Designing a minibinder against a Piscirickettsiaceae thioesterase family protein

The target was a thioesterase family protein from Piscirickettsiaceae.

Target sequence: MSIQSYLKTINQTPHAKKLNITLVSHGETSTTLKLPFSKQIIGDCVNNYIHSGAVSTAIDTACGAAILQAQNNLRAMATLDLRIDHIRPAASGADINVYADCYHLTHTIAFVRASAYTDDINSPIATAVGSFMRSNKQFPVQ

Starting binder: GLSEDEAAHHRGYLEQNRYLAELFNADDDDDDRIVVTELIVEIDRRGRVLRTTLRNTIEPRPKRQ

Modelled complex:
């Protein structure tokens, strides 16, 4: 199962399809995804900020993809607990990058951290930490 | 509070996560387990989202008394 197959699985809802989250790059235990700018995700017509719920979705997705890299198998997973600090709003017109890293695996739990940023990962718009539960079952093939 | 559009995006995040968690929980234990999905959204006085916490709990199916 590739990250693309994982993205197909999560795109079963209209919410995920509207976001068009794509793969930028990946490492052995990490991934970087992109949430492209779209007028559909502007949350505040006065300030033209991007919806924080869209950013949260991109972060959760990147964390799942990082776990696929780290576990190097098709075991299914689901979020157990994910806390996201929304540090500053993302201005409209900017694509959002999300870097996520799976920094520890047990038999049943994966531990992750992530940063969302527009142009500088050292100046994130949001950061996250959390855990996912892991199954002996595999994700359904699309 | 949150605008209708912002709330819809947070609801979308919740619903997608519930879908994935239900896939995780499917089959072997469906008869006696359910997924409870919660999303807490913390906002400041101006309506800006400060923190979200998403949590899935797999619980025994409740027996209604």
């Amino acid at each position: 199962m590739s990250i693309q197959s994982y993205l197909k699985t999560i795109n079963q809802t209209p919410h995920a399809k509207k976001l068009n989250i794509t793969l930028v790059s990946h490492g052995e235990t990490s991934t970087t995804l992109k949430l492209p700018f779209s007028k559909q995700i502007i949350g505040d017509c006065v300030n033209n900020y991007i919806h924080s719920g869209a950013v949260s979705t991109a972060i959760d997705t990147a964390c799942g993809a990082a776990i696929l890299q780290a576990q190097n198998n098709l075991r299914a997973m689901a979020t157990l607990d994910l806390r996201i600090d929304h540090i500053r709003p993302a201005a409209s017109g900017a694509d959002i990058n999300v870097y996520a890293d799976c920094y520890h695996l047990t038999h049943t739990i994966a531990f992750v951290r992530a940063s969302a940023y527009t142009d500088d990962i050292n100046s994130p718009i949001a950061t996250a930490v959390g855990s996912f539960m892991r199954s002996n079952k595999q994700f359904p093939v699309q | 509070g949150l605008s209708e559009d912002e709330a819809a995006h947070h609801r979308g995040y919740l619903e997608q996560n519930r879908y994935l968690a239900e896939l995780f929980n499917a089959d072997d234990d469906d008869d006696d387990r359910i997924v409870v999905t919660e999303l807490i959204v913390e906002i400041d006085r101006r309506g800006r989202v400060l923190r979200t916490t998403l949590r899935n709990t797999i619980e025994p199916r409740p027996k209604r008394q």

All structures and changes in binding described here were predicted by computer, and none was measured experimentally.

1. The first candidate changed the binder's G to I at position 12, Q to R at position 16 and N to W at position 56. On the helix, G12 had grazed target H15 and Q16 had touched T13, while strand residue N56 hydrogen-bonded to the backbone of target T79 and L80. Predicted binding was far weaker. Although R16 formed a salt bridge with target D60, binder N17 lost its bond to D60 and W56 gave up the T79 bond, perhaps outweighing the gain.

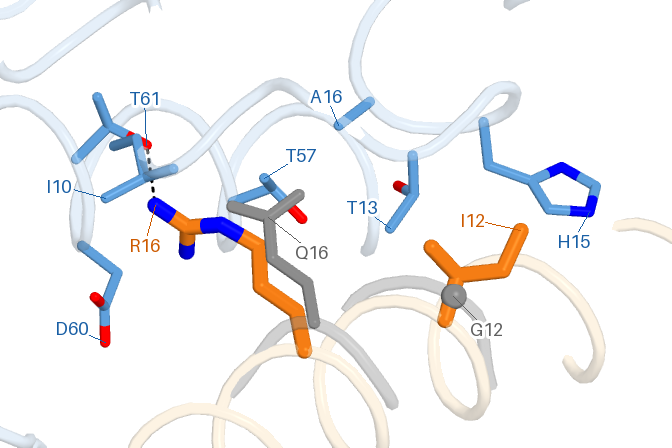
Q to R at position 16 and G to I at position 12 near target H15 and D60, with old side chains gray, new ones orange and target residues blue. Dashes in these pictures mark polar contacts in a single prediction; the description keeps to bonds found in a majority of the models.

2. Next came F to N at position 24 and L to E at position 54. F24 had rested on a largely nonpolar target patch including M77, A78 and M133, and L54 against target T79. This candidate scored far below the starting design. N24 reached only target S135 and E54 kept only its backbone pairing with L82, suggesting a cost for lost hydrophobic contact.

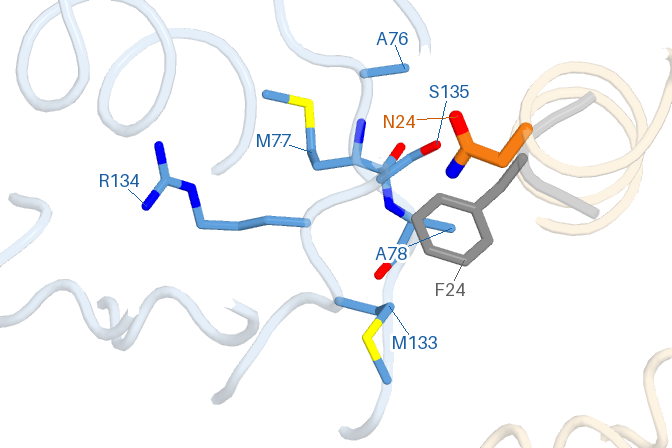
F to N at position 24, beside target M77, M133 and S135.

3. Changing Q to Y at position 16 and F to M at position 24 altered the helix beside target T13 and the M133 patch. The candidate was predicted to bind more weakly. Y16 spread across target I10, A16 and T57, but M24 lost M133, R134 and S135, which may have masked any benefit.

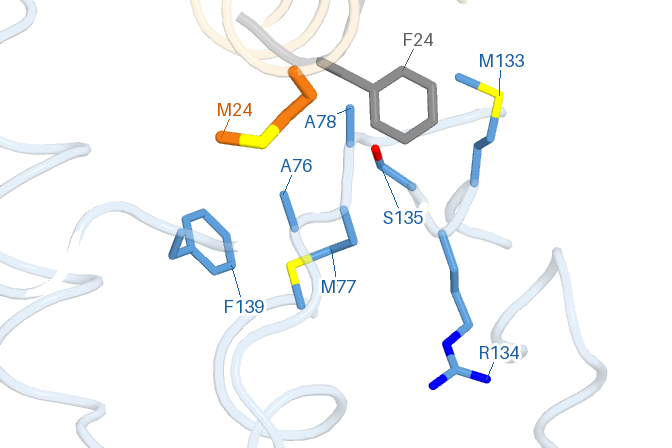
F to M at position 24, with target A78, M133 and F139.

4. This candidate combined Q to M at position 16, beside target T13, with T to V at position 52, which paired with the backbone of target I84. It scored above the start and became the working design. M16 lay against target I10, A16, T57 and D60, while V52 preserved the pairing. Methionine plausibly suited that partly nonpolar surface, though valine's preference for strands could also have contributed.

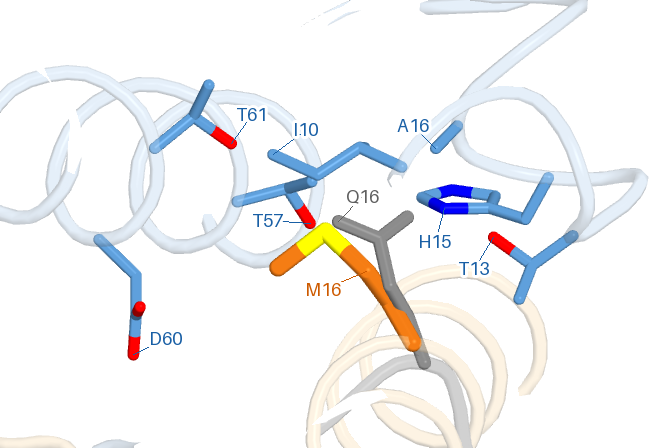
Q to M at position 16, among target I10, A16, T57 and D60.

5. Early in the helix came D to I at position 5 and E to R at position 6. D5 had brushed target H51, and E6 had hydrogen-bonded to S52. The pair was expected to hurt badly. I5 made a backbone bond to target H51, but R6 found no lasting partner and binder H10 also lost its S52 bond, so this end of the helix probably loosened.

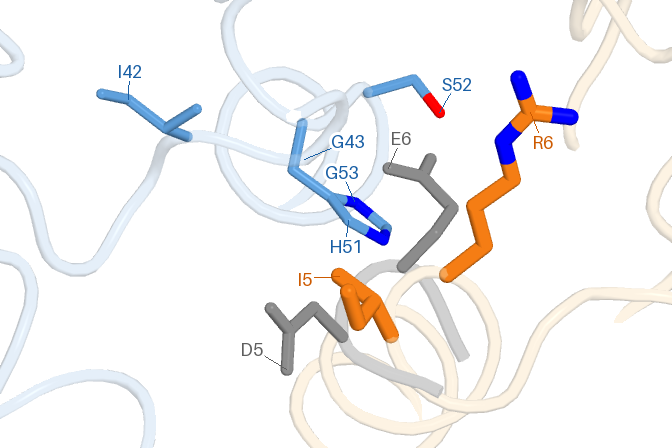
E to R at position 6 and D to I at position 5, near target H51 and S52.

6. The changes were H to K at position 9 and Y to T at position 19. H9 had sat among target H15, I41, H51 and G53, and Y19 against T9, Q12 and T13. Modelled binding weakened. K9 retained only target H51 and T19 scarcely reached T13, suggesting that flat rings covered these surfaces better.

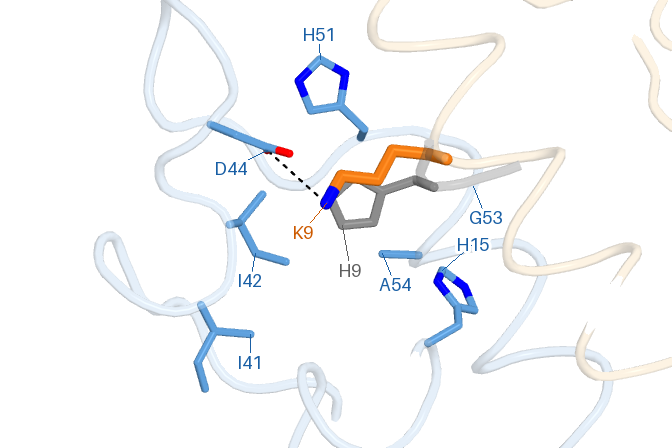
H to K at position 9, with target H15, I41 and H51.

7. Here M to A at position 16 accompanied D to Y at position 28. M16 had contacted target I10, A16, T57 and D60, whereas loop residue D28 only skimmed K137. The candidate scored below the working design. Y28 stayed peripheral and the alanine hardly reached the target, making the missing methionine the likelier cause.

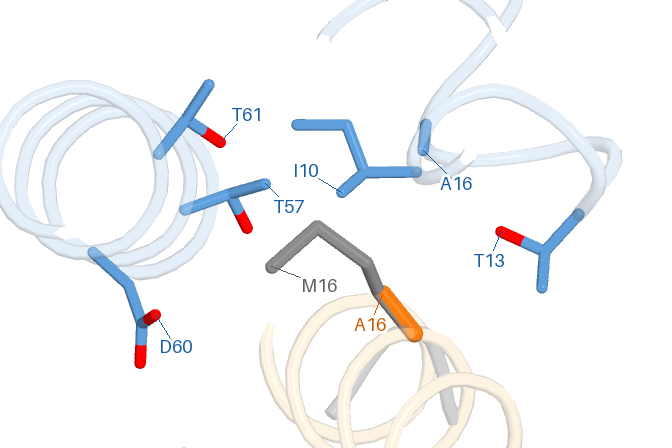
M to A at position 16, facing target I10, A16 and T57.

8. The helix received H to F at position 9 and N to A at position 17. H9 had hydrogen-bonded to target H15 and the Q40 backbone, and N17 to D60 and T79. The candidate was predicted to bind more tightly, and both changes were kept. F9 nestled among target H15, K18, I41, H51, G53 and A54, while A17 made no persistent contact. Burying the phenyl ring may have more than repaid the lost hydrogen bonds.

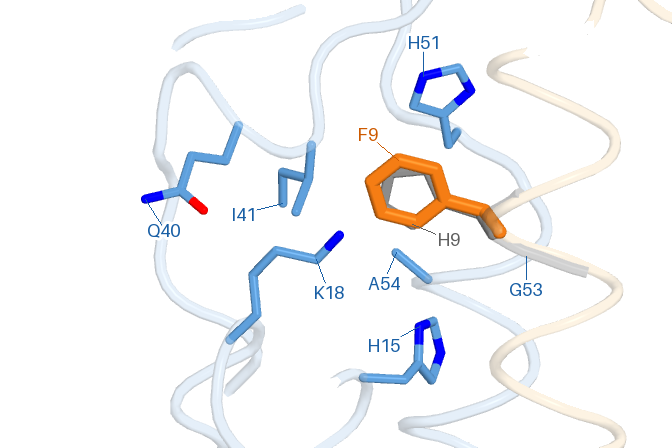
H to F at position 9, among target H15, K18, I41 and A54.

9. This candidate carried D to I at position 27 and E to I at position 42. D27 had held target K137 through a backbone bond, while E42, on the first strand, had no stable target contact. It scored far below the working design. The binder shifted, I27 occupied the target's M133 patch, and F9 lost its packing against target I41 and H51. I42 still made no steady contact, leaving the cause of the shift unclear.

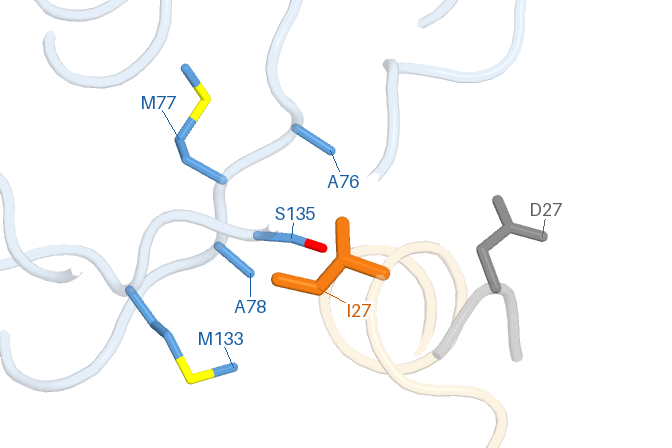
D to I at position 27 near target M77 and M133, with the old binder laid onto the new pose.

10. Next were Y to I at position 13 and L to F at position 23. Y13 had lain against target S56, T57 and I84 and hydrogen-bonded to D60, while L23 just reached T9. Predicted binding fell sharply. The binder moved, with I13 disengaged and F23 touching target A76. Isoleucine lacks tyrosine's reach and hydroxyl, so the helix may have lost an anchor.

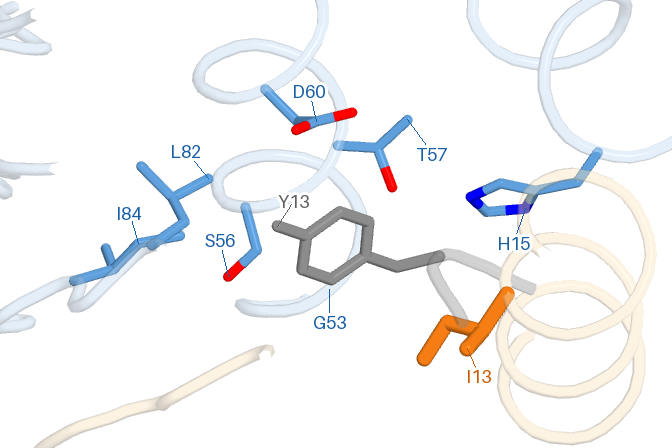
Y to I at position 13, with target S56, T57, D60 and I84.

11. The candidate combined F to L at position 9, L to Y at position 20 and L to Q at position 50. The old residues had respectively filled the target's I41 pocket, touched I10 and paired with H86. It scored below the working design. Y20 and Q50 preserved those contacts, but L9 reached only target H15 and H51, probably underfilling the pocket.

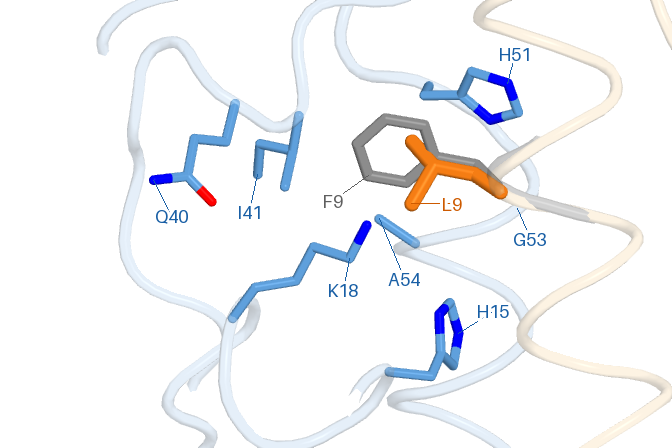
F to L at position 9, beside target H15, I41 and H51.

12. Then came G to L at position 12, F to L at position 24 and N to I at position 56, at sites facing target H15, the M133 patch and the T79 backbone. Much weaker binding was predicted. L12 touched target H15, L24 retained most of the patch, and I56 lost the T79 hydrogen bond. These modest differences did not readily explain so large a drop.

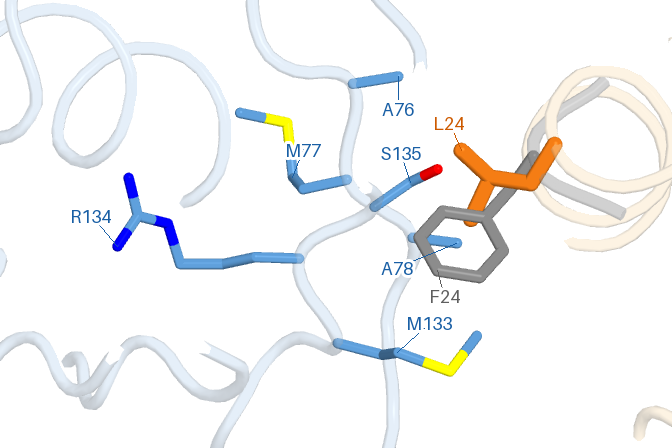
F to L at position 24, against target M77, A78 and M133.

13. The changes were A to E at position 8, H to L at position 10 and E to R at position 59. Only H10 had engaged the target, at S52 and G53. The candidate scored about level with the working design and was not adopted. E8 grazed target K18, R59 stayed free and L10 kept G53. Binder E6 picked up hydrogen bonds to target H51 and S52, possibly compensating for the histidine.

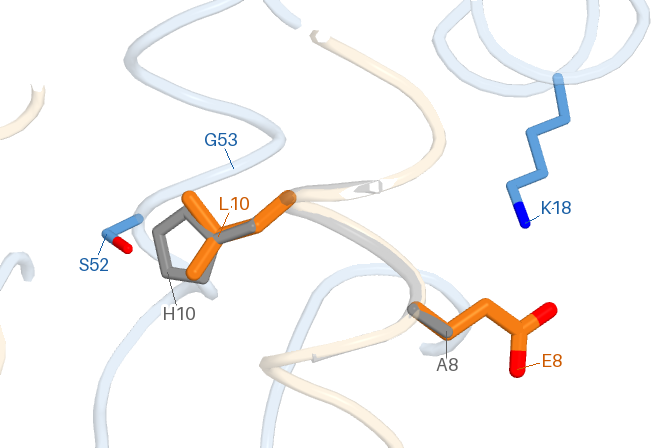
H to L at position 10 and A to E at position 8, with target K18, S52 and G53.

14. This candidate took M to N at position 16, F to Y at position 24 and V to I at position 52. M16 had touched target I10, T13, A16 and T57, F24 the M133 patch, and V52 the I84 backbone. Together the changes were expected to hurt. I52 added contact with target H86, but N16 kept only T13 and Y24 lost M133 and R134. Both helix sites seemed to prefer less polar side chains.

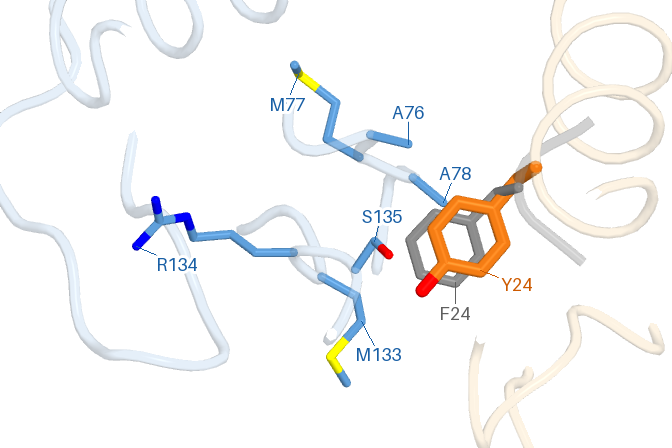
F to Y at position 24, near target M77, M133 and R134.

15. A reversion of M to Q at position 16, on the target's A16 and T57 surface, came with N to H at position 56, opposite T79 and L80. The candidate was predicted to bind more weakly. H56 preserved the asparagine's hydrogen bonds, whereas Q16 touched only target I10, again pointing to lost methionine packing.

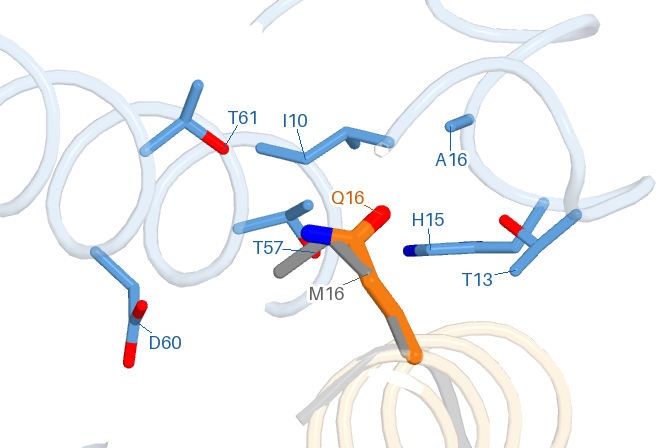
M to Q at position 16, with target I10, A16 and T57.

16. Next came L to N at position 20, D to I at position 27 and R to K at position 55. L20 had touched target I10, D27 had held K137, and R55 had formed a salt bridge with D81. The candidate scored above the working design and replaced it. N20 added a hydrogen bond to the target's I10 backbone, I27 kept the K137 backbone bond, and K55 touched D81 without the salt bridge. The new bond may have helped, as may fresh contacts from binder F24 to target T9 and F139. Evidently I27, also present in candidate 9, was tolerable in this setting.

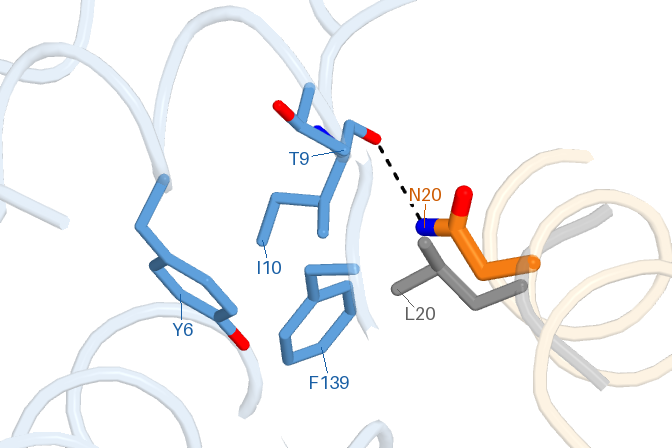
L to N at position 20, near target T9, I10 and F139.

17. The changes were Y to I at position 19, A to V at position 26 and N to P at position 56. Y19 had contacted target Q12 and T13, A26 had touched M133, and N56 had bonded to T79 and L80. Predicted binding weakened. I19 and V26 largely disengaged, and P56 touched target L80 and D81 without hydrogen bonding. Proline has no backbone NH, which probably broke the strand pairing there.

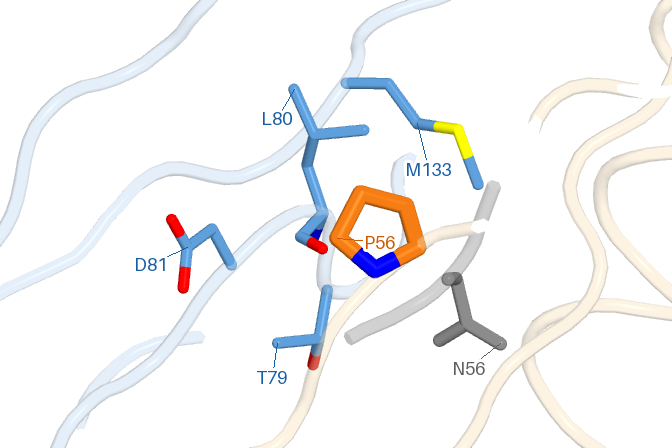
N to P at position 56, opposite target T79, L80 and D81.

The best design was candidate 16, which carried forward the changes from candidates 4 and 8. It scored far above the start, and its interface was predicted with confidence.

Final binder: GLSEDEAAFHRGYLEMARYNAELFNAIDDDDDRIVVTELIVEIDRRGRVLRVTLKNTIEPRPKRQ

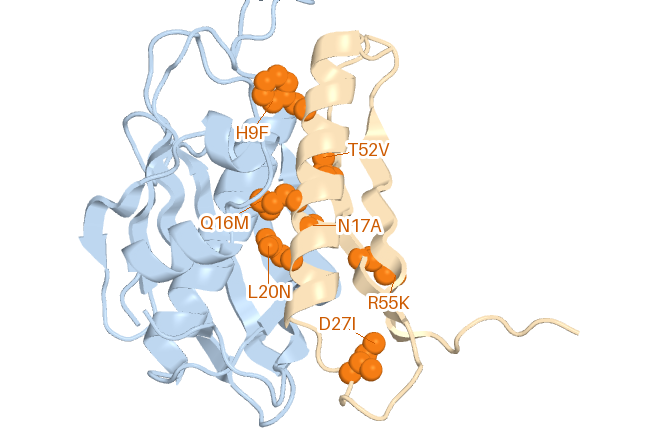
The final complex, with the target pale blue, the binder pale orange and side chains that differ from the start as orange spheres.

The predictions favored a helix presenting large side chains to the target: phenylalanine at binder position 9 for the pocket lined by H15, I41 and A54, tyrosine at 13 to reach D60, methionine at 16 over A16 and T57, and phenylalanine at 24, which finished against T9, A76, F139 and P140. Polar residues fitted where they had partners, as binder H10 did with target S52 and N20 with the I10 backbone. Alongside the helix, binder positions 50, 52, 54 and 56 paired backbone to backbone with target H86, I84, L82 and L80, and no candidate replacing N56 scored as well as its parent.

The predictions disfavored candidates that shrank the side chains at 9, 13 or 16, replaced F24, enlarged G12, put positive charge at 6 or 9, or placed proline in the pairing strand. Because every candidate combined changes, these preferences are inferences, best supported where they recurred at positions 9, 16, 24 and 56.